The starting design is an antibody Fv set against an HTH domain-containing DNA-binding protein from Streptomyces griseoruber.

Target: MPSEDIRELVTALAPRPAPGQPPLTWTLDALRALERHPWAGNVTELAHLVRALAEHRRATGPVRRAELPDPVREGPASRPLSPTEHAERAAILEALHAHGGNRARTAAALGIARATLYRKLRGYRV

Starting design: VH: EVQLEESGGGLVTPGGSLRLSCAASGYTFSESAMSWVRQTPEKRLEWVAFIAADSSIKSYPDTVKGRFTISRDDAKNTLYLQMSSLQSEDTAMYYCTRLLNNDISYWGRGTTLTVSS VL: QAVVTQESALTTSPGETVTLTCRSSTGAITTDHTVNWVQEKPDHLFTGLIGAANKRHAGVPVRFSGSLIGGKAALTITGAQTEDEAIYFCALLFVGFPVFGGGTKLTVL

The two are predicted to dock like this:
């Protein structure tokens, strides 16, 4: 996925803001971090990130680089995942989506401690 | 005290169907994820189904996917495993387990399924 | 496709220290992983011994301890008792699906 397309895609992928809410905007640092990430040519992963930010962000103003998940914020230092790790990562992301990005509710539903979920998300750089 | 009690096991012929039940007590059933685990005659433990506390996610290993369905009825504090197209390899003791804070420390006493001609 | 491997059988004597190990095909087991140890005694009685972060469950004798040694999970019984004769399973808990080891049959002579 060409890096220049990322800026157009995050605009297109953002959900319609709730009434009275400003649309999602981005700092240049955040856009550059999104552009550096190798997205593996997969718009679905980018859409998940944009939707999670739009739904669960507590900060006001443009999305800053510090608000991005570790794999995107830190850049392309991710190691290859085993098939089992891919399955676990997929299960975590599906559960997050089902709970609108709410990490505490996701952990409770999955039967794991919140600290474990946070550690898994950090290790998978999501 | 947490108690899990499986039932519904029995003898079926290959290709048959059976539903297992697990009655839960001693905790808030609706707040816990649950699993079914089986022990084969060779004493191997195999996970066979998982359901999130709110049923938002169900998962199965490839060996049973499409044949087994996990479900829960929170009003009855009961976990279910619907099994179809049963094969001899499904012969095992079946246990329900509660998952809480990364632990599977609560097990039922099991119910036996035998698939034989 | 994680495979969890344990010794198939071990023999010890009362009062001796014995260590059971648990290895993952996906690589070293670290503090980032969730490992549980479960004991099976006759009549299909399963009891959790060691939970996440090597925490001993309530009521489990202090002679049982969990640890990480050389990229493996380990269950150590310090001063084994005859009632410790059982099958011991480790489980590597991936979110949404546990992966069990093959179990170690411990004989205490």
């Amino acid at each position: 996925m060409p890096s220049e397309d990322i800026r157009e895609l995050v605009t297109a992928l953002a959900p319609r803001p709730a009434p009275g809410q400003p649309p999602l905007t981005w700092t240049l640092d955040a856009l550059r971090a999104l552009e550096r990430h190798p997205w593996a040519g997969n718009v679905t992963e980018l859409a998940h990130l944009v939707r999670a930010l739009a739904e669960h962000r507590r900060a006001t103003g443009p999305v800053r680089r510090a608000e991005l998940p570790d794999p995107v914020r830190e850049g392309p230092a991710s190691r290859p995942l085993s098939p089992t790790e891919h399955a676990e990562r997929a299960a975590i992301l599906e559960a997050l989506h089902a709970h609108g990005g709410n990490r505490a509710r996701t952990a409770a539903a999955l039967g794991i401690a919140r600290a474990t979920l946070y550690r898994k998300l950090r290790g998978y750089r999501v | 005290e947490v108690q899990l009690e499986e039932s519904g096991g029995g003898l079926v012929t290959p290709g048959g169907s059976l539903r297992l039940s697990c009655a839960a007590s001693g905790y808030t059933f609706s707040e816990s994820a649950m699993s079914w685990v089986r022990q084969t005659p060779e004493k191997r433990l195999e996970w066979v189904a998982f359901i999130a506390a709110d049923s938002s996610i169900k998962s199965y290993p490839d060996t049973v996917k499409g044949r087994f369905t996990i479900s829960r009825d929170d009003a009855k504090n009961t976990l279910y495993l619907q099994m179809s197209s049963l094969q001899s390899e499904d012969t095992a003791m079946y246990y329900c387990t509660r998952l809480l804070n990364n632990d599977i420390s609560y097990w039922g006493r099991g119910t036996t399924l035998t698939v034989s001609s | 496709q994680a495979v969890v491997t344990q010794e198939s059988a071990l023999t010890t004597s009362p009062g001796e220290t014995v260590t059971l190990t648990c290895r993952s095909s996906t690589g070293a087991i670290t503090t980032d992983h969730t490992v549980n140890w479960v004991q099976e005694k006759p009549d299909h009685l399963f009891t959790g011994l060691i939970g996440a972060a090597n925490k001993r469950h309530a009521g489990v004798p202090v002679r049982f301890s969990g640890s990480l040694i050389g990229g493996k999970a380990a269950l150590t019984i310090t001063g084994a008792q005859t009632e410790d004769e059982a099958i011991y399973f480790c489980a590597l808990l991936f979110v949404g699906f546990p992966v069990f080891g093959g179990g170690t049959k411990l004989t205490v002579l």

Numbering runs sequentially along each chain. Heavy CDR-H2 rests on target Ala109 and Leu110, while CDR-H3 follows the target loop from Gly111 to Ala113. Light CDR-L3 lies along the target helix bearing Thr84 and Glu88. All structures and outcomes here are computed predictions, not measurements.

## Mutant 1

Is changing light threonine 31 to glutamate harmful or helpful?

Result: Neither, by prediction, so the start remains the working design. Light Thr31 only grazes target Arg119, and glutamate finds no lasting partner despite its complementary charge.

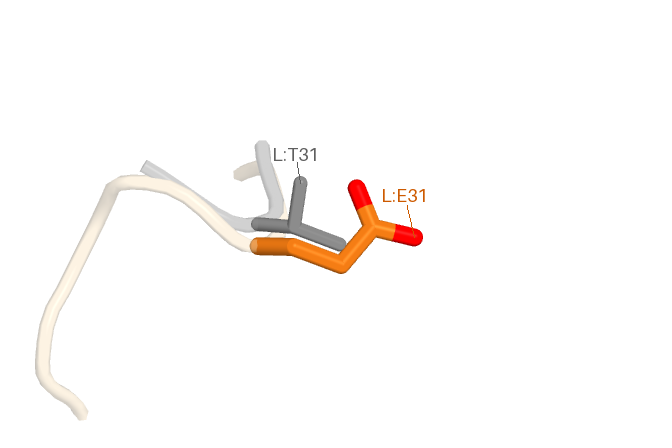
Light threonine 31 to glutamate, old side chain gray and new orange, with no target residue (otherwise blue) close enough to draw. Only one of the repeated predictions is pictured each time, with dashes for its possible hydrogen bonds; the text counts only contacts that most of the models share.

## Mutant 2

Should we expect heavy alanine 53 to leucine, heavy isoleucine 57 to leucine and light histidine 57 to asparagine to alter binding?

Result: Yes, for the better in the model, making this the working design. Heavy Leu53 adds packing against target Ala108, although heavy Leu57 leaves target Ala95 and heavy Asn102 stops packing against target Thr116. Light Asn57 sits outside the interface. No single change can take the credit.

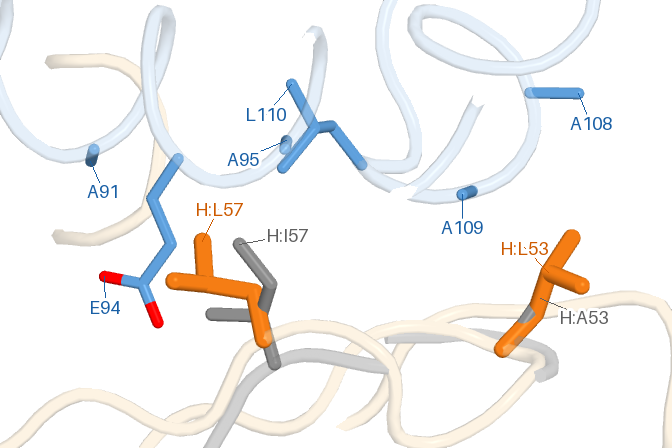
Heavy isoleucine 57 and alanine 53 to leucine, near target Glu94, Ala108 and Ala109.

## Mutant 3

Do heavy leucine 53 to phenylalanine, heavy asparagine 102 to glycine and light phenylalanine 94 to isoleucine weaken binding?

Result: Yes, predicted binding is much weaker. Heavy Phe53 reaches target Arg105, and light Ile94 keeps its partners. Heavy Gly102, however, gives up target Ile112 and the hydrogen bonds to target Ala113 and Thr116, plausibly the main cost.

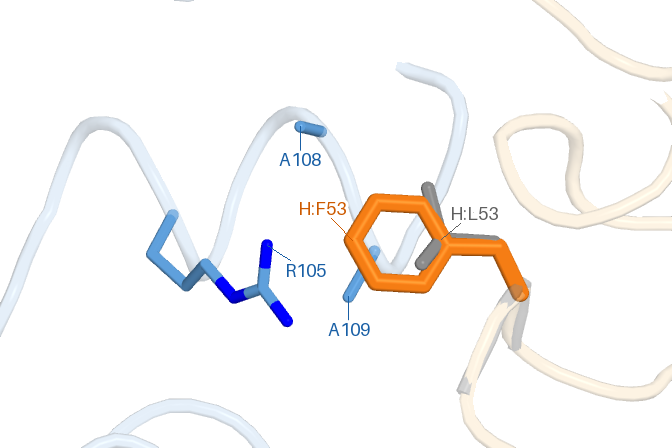
Heavy leucine 53 to phenylalanine, near target Arg105, Ala108 and Ala109.

## Mutant 4

Might a mutant with heavy phenylalanine 50 to aspartate, serine 56 to alanine and asparagine 102 to histidine bind more poorly?

Result: Yes, far poorer binding is expected. No reliable pose emerges, so the new contacts are unknown. Replacing the ring against hydrophobic target Leu110 with a charge may contribute.

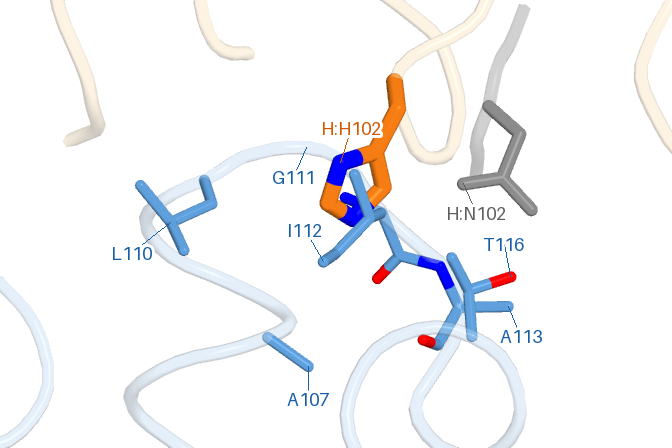
Heavy asparagine 102 to histidine, laid onto the earlier pose near target Gly111, Ile112 and Thr116.

## Mutant 5

Are heavy aspartate 54 to valine, heavy leucine 99 to tryptophan and light threonine 31 to glutamate harmful or helpful?

Result: Very harmful, the prediction suggests. Valine cannot keep aspartate's hydrogen bond to target His99, and bulky tryptophan loses leucine's contact with target Gly111. Heavy CDR-H2 also sheds packing against target Ala108, Ala109 and Leu110.

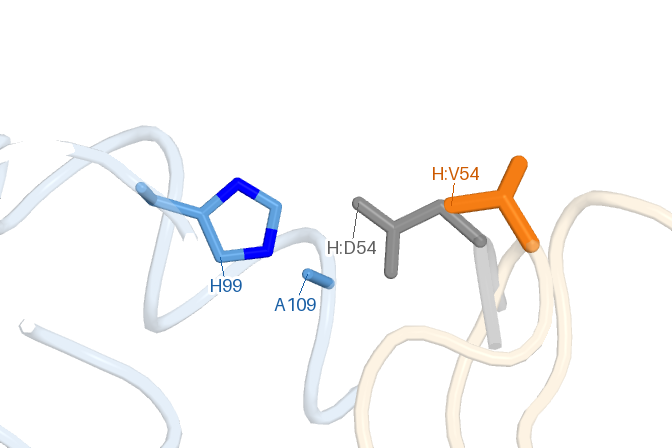
Heavy aspartate 54 to valine, near target His99 and Ala109.

## Mutant 6

Should heavy leucine 53 to valine, heavy leucine 57 to glutamine and light phenylalanine 94 to tyrosine leave binding intact?

Result: No, modelled binding worsens greatly. Heavy Val53 loses target Ala108, heavy Gln57 trades target Glu94 for Ala95 and a hydrogen bond to Ala91, and light Tyr94 keeps its partners. These modest shifts hardly explain the drop.

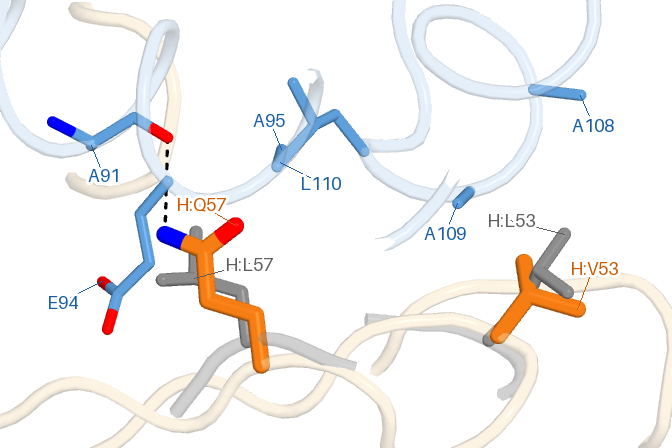
Heavy leucine 57 to glutamine and leucine 53 to valine, near target Ala91, Ala95 and Ala109.

## Mutant 7

Does heavy asparagine 102 to aspartate make a weaker binder?

Result: No, it is predicted to be stronger, and becomes the working design. Aspartate keeps the hydrogen bonds to target Gly111, Ala113 and Thr116, and now packs against the latter two as well as Ile112. Its short carboxylate probably suits the start of this target helix, where backbone amides tend to welcome negative charge.

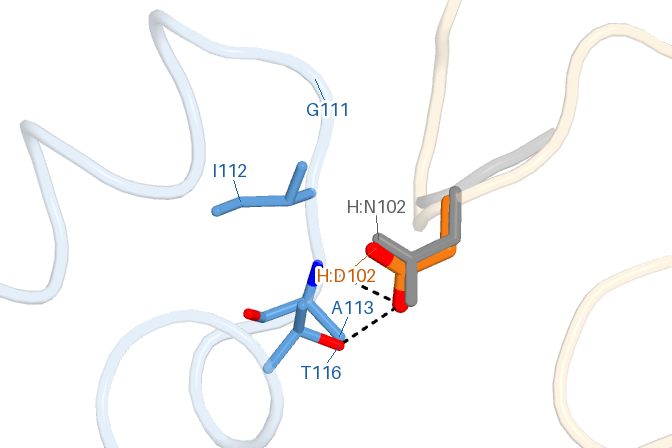
Heavy asparagine 102 to aspartate, near target Gly111, Ile112, Ala113 and Thr116.

## Mutant 8

Might heavy asparagine 101 to arginine, heavy aspartate 102 to serine and light phenylalanine 94 to tyrosine give poorer binding?

Result: Yes, much poorer binding is expected. Heavy Arg101 merely preserves the backbone hydrogen bond to target Gly111. Heavy Ser102, perhaps too short, loses its packing and the bond to target Thr116.

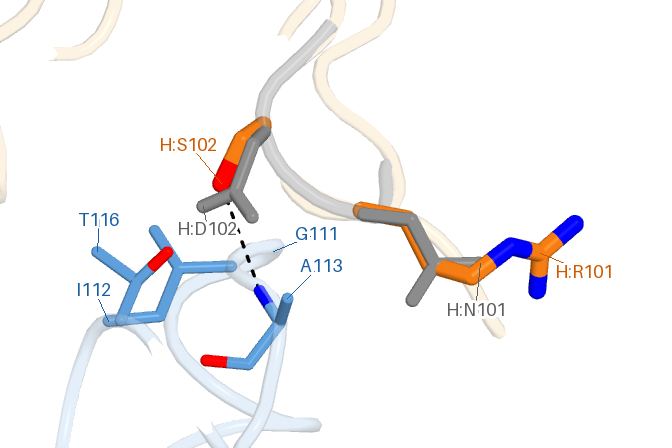
Heavy aspartate 102 to serine and asparagine 101 to arginine, near target Gly111, Ala113 and Thr116.

## Mutant 9

Do heavy aspartate 102 to glutamate, light aspartate 32 to glutamate and light leucine 93 to lysine harm or help?

Result: They harm predicted binding severely, despite a salt bridge from light Glu32 to target Arg119. Heavy Glu102 loses the hydrogen bond to target Ala113, and heavy Asn101 loses its own to target Gly111. The longer acid may fit this loop poorly.

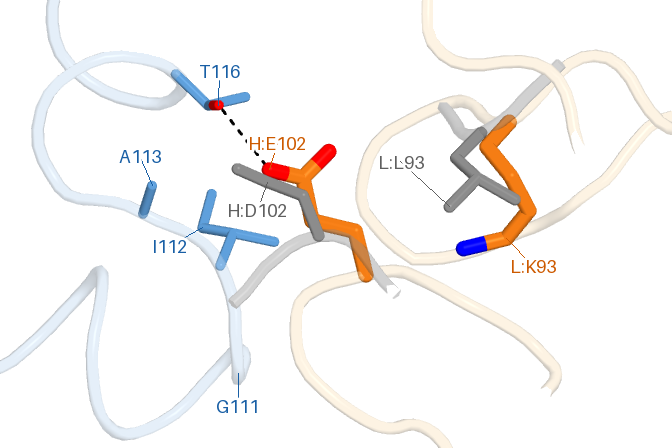
Heavy aspartate 102 to glutamate and light leucine 93 to lysine, with target Gly111, Ala113 and Thr116.

## Mutant 10

Should we expect heavy leucine 53 to tyrosine, heavy serine 56 to proline and light valine 95 to glycine to change binding?

Result: Yes, much for the worse, as computed. Light Gly95 keeps its backbone hydrogen bond but has no side chain to nestle among target Glu88, Ile92, Leu110 and Ile112. Uncovering this largely hydrophobic patch is a likely cost.

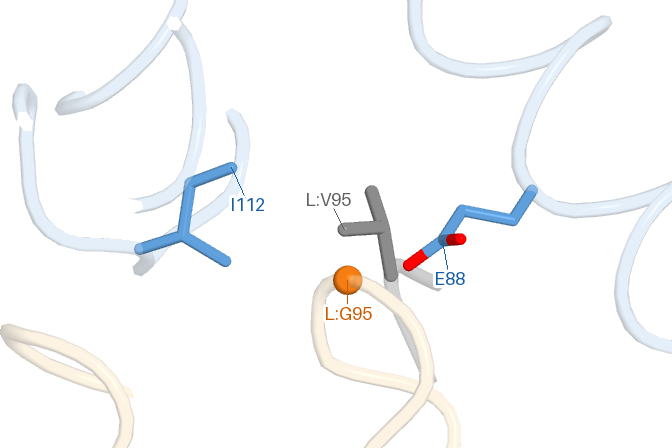
Light valine 95 to glycine near target Glu88 and Ile112, the old binder laid onto the new pose.

## Mutant 11

Do heavy leucine 99 to isoleucine, light phenylalanine 94 to serine and light valine 95 to isoleucine weaken binding?

Result: Yes, weaker binding is predicted. Light Ile95 still covers the patch and reaches target Lys120, while heavy Ile99 meets target Gly111. Light Ser94 swaps aromatic packing against target Thr84 and Glu88 for a hydrogen bond to Glu88, possibly a poor trade.

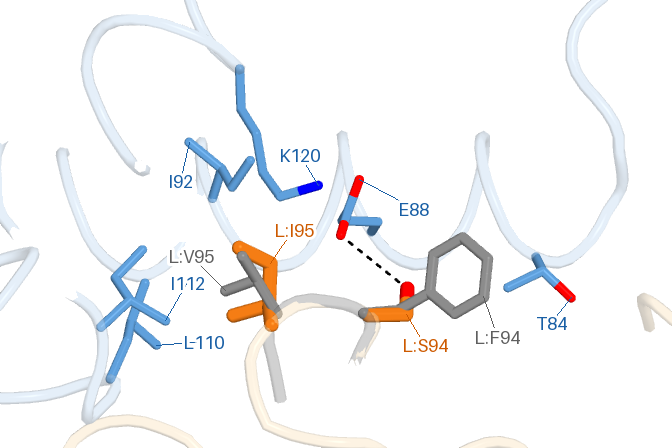
Light valine 95 to isoleucine and phenylalanine 94 to serine, near target Thr84, Glu88 and Lys120.

## Mutant 12

Might a mutant with heavy leucine 53 to asparagine, light leucine 93 to tyrosine and light valine 95 to methionine bind less well?

Result: Yes, far poorer binding is expected. Light Met95 exchanges target Ile92 for Ala91, light Phe97 loses target Thr84 and Glu88, and heavy Asn53 loses target Ala108. The larger side chains may unsettle CDR-L3.

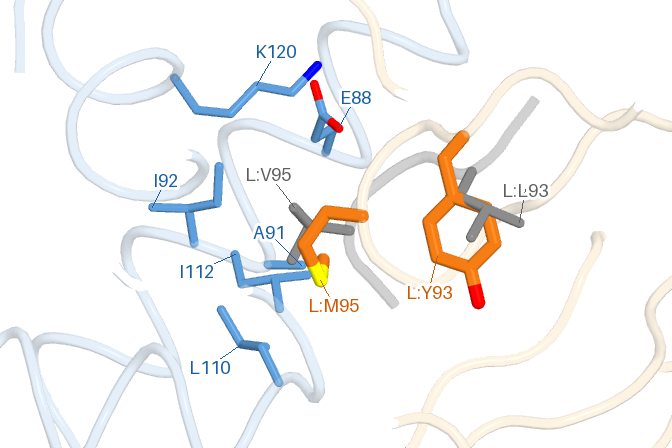
Light valine 95 to methionine and leucine 93 to tyrosine, near target Glu88, Ala91 and Ile92.

## Mutant 13

Are heavy methionine 34 to valine, heavy leucine 53 to alanine and light asparagine 57 to glutamate harmful or helpful?

Result: Neither, in the model, and the working design stands. Of these positions, only heavy 53 touches the target. Alanine loses target Ala108 but holds Ala109, suggesting that leucine's extra reach matters little.

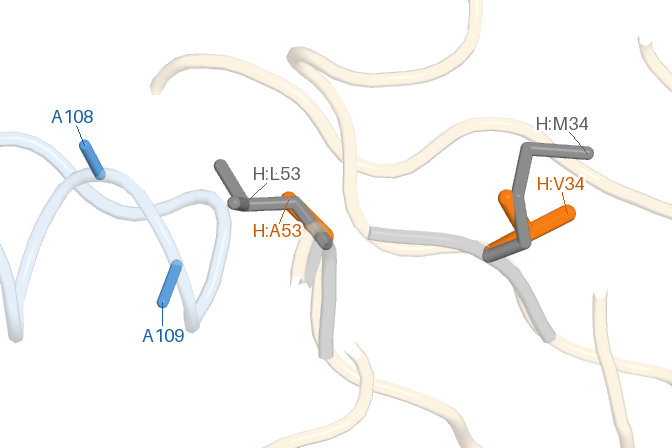
Heavy leucine 53 to alanine and methionine 34 to valine with target Ala108 and Ala109, the old binder laid onto the new pose.

## Mutant 14

Should heavy leucine 53 to alanine, isoleucine 104 to methionine and serine 105 to aspartate leave binding intact, or change it?

Result: Predicted binding changes for the better, and this becomes the working design. Heavy Ala53 again gives up target Ala108, while neither heavy Met104 nor Asp105 steadily touches the target. The contacts leave the gain unexplained.

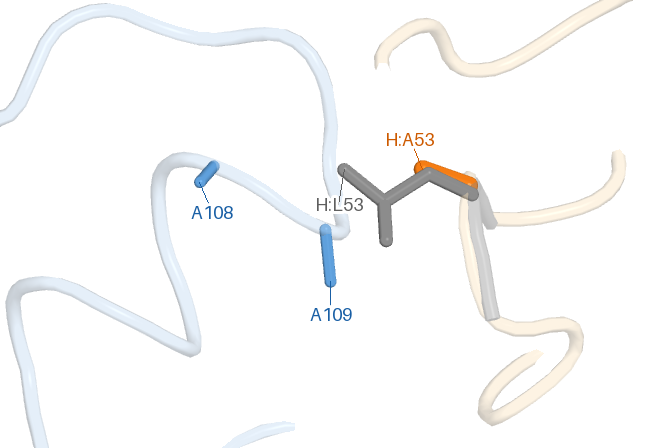
Heavy leucine 53 to alanine, near target Ala108 and Ala109.

## Mutant 15

Does heavy aspartate 102 to isoleucine make a weaker binder?

Result: Yes, far weaker by prediction. Isoleucine still touches target Ile112, but the hydrogen bonds to target Gly111, Ala113 and Thr116 vanish. As a lone change, it strongly suggests that hydrophobic bulk cannot replace this polar network.

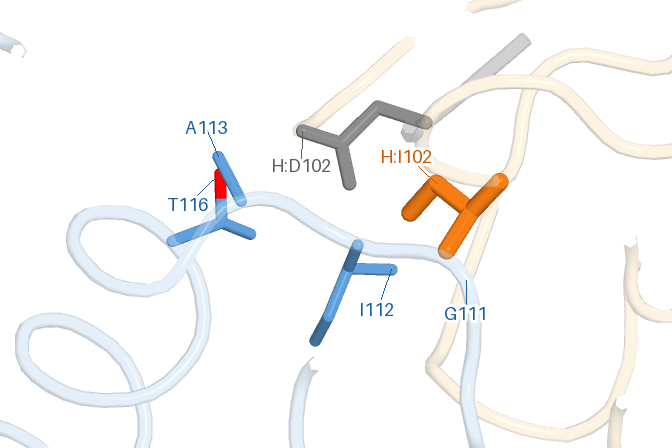
Heavy aspartate 102 to isoleucine, near target Gly111, Ile112, Ala113 and Thr116.

## Mutant 16

Might heavy alanine 52 to serine, leucine 57 to isoleucine and methionine 104 to phenylalanine give poorer binding?

Result: Yes, poorer binding is expected. Heavy Ser52 only brushes target Ala109, perhaps because a hydroxyl suits that methyl group poorly. Heavy Ile57 trades target Ala91 for Ala95 and Leu110, and heavy Phe104 stays off the interface.

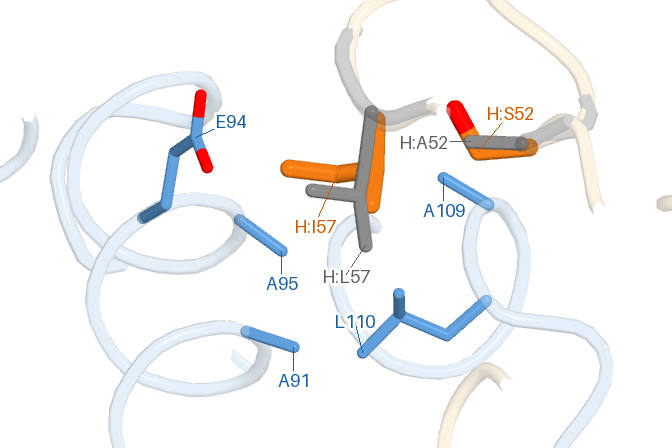
Heavy leucine 57 to isoleucine and alanine 52 to serine near target Glu94 and Ala109, the old binder laid onto the new pose.

## Mutant 17

Are heavy phenylalanine 50 to tyrosine, heavy asparagine 101 to proline and light threonine 34 to glutamine harmful or helpful?

Result: Very harmful, as modelled, with a pose too uncertain to read. Proline stiffens the backbone and lacks an amide hydrogen, so it may disrupt pairing with target Gly111.

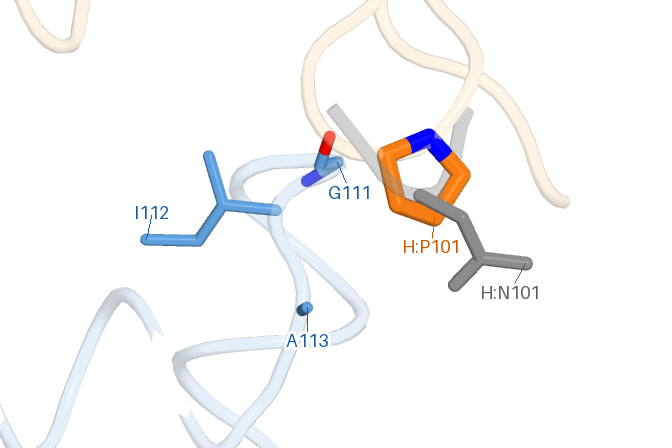
Heavy asparagine 101 to proline, near target Gly111, Ile112 and Ala113.

## What the target wants

Mutant 14 is the best design, with a confident pose and far better predicted binding than the start. It carries heavy Leu57, Asp102, Met104 and Asp105 and light Asn57, with heavy Ala53 restored.

Final design: VH: EVQLEESGGGLVTPGGSLRLSCAASGYTFSESAMSWVRQTPEKRLEWVAFIAADSSLKSYPDTVKGRFTISRDDAKNTLYLQMSSLQSEDTAMYYCTRLLNDDMDYWGRGTTLTVSS VL: QAVVTQESALTTSPGETVTLTCRSSTGAITTDHTVNWVQEKPDHLFTGLIGAANKRNAGVPVRFSGSLIGGKAALTITGAQTEDEAIYFCALLFVGFPVFGGGTKLTVL

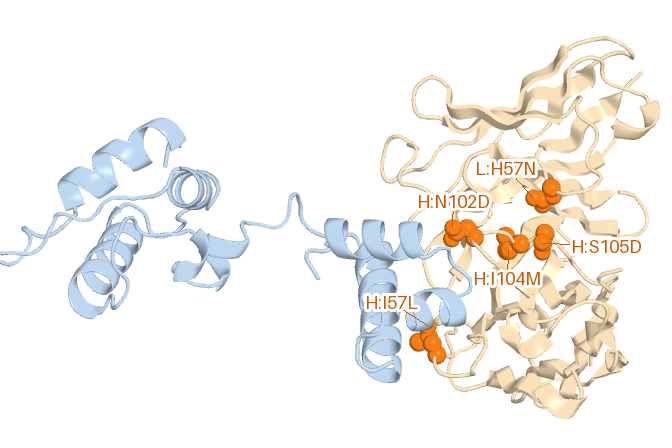
The final complex, target pale blue and binder pale orange, with side chains that differ from the start as orange spheres.

The predictions most clearly favor a short acid at heavy 102, hydrogen bonded to target Ala113 and Thr116, with the CDR-H3 backbone paired to target Gly111. The other preferences are less certain because they come from combined changes. Around target Ala109 and Leu110, they point to aromatic heavy Phe50 and small heavy Ala52, with alanine sufficient at heavy 53. Heavy Asp54 supplies a hydrogen bond to target His99, and heavy Leu57 covers target Ala91 and Glu94. Aromatic light Phe94 and Phe97 lie against target Thr84 and Glu88, and compact, branched light Val95 fills the neighboring hydrophobic patch.

The predictions discourage isoleucine at heavy 102 and, more tentatively, smaller or longer side chains there, proline at heavy 101, charge at heavy 50, and stripping away the packing at light 94 and 95.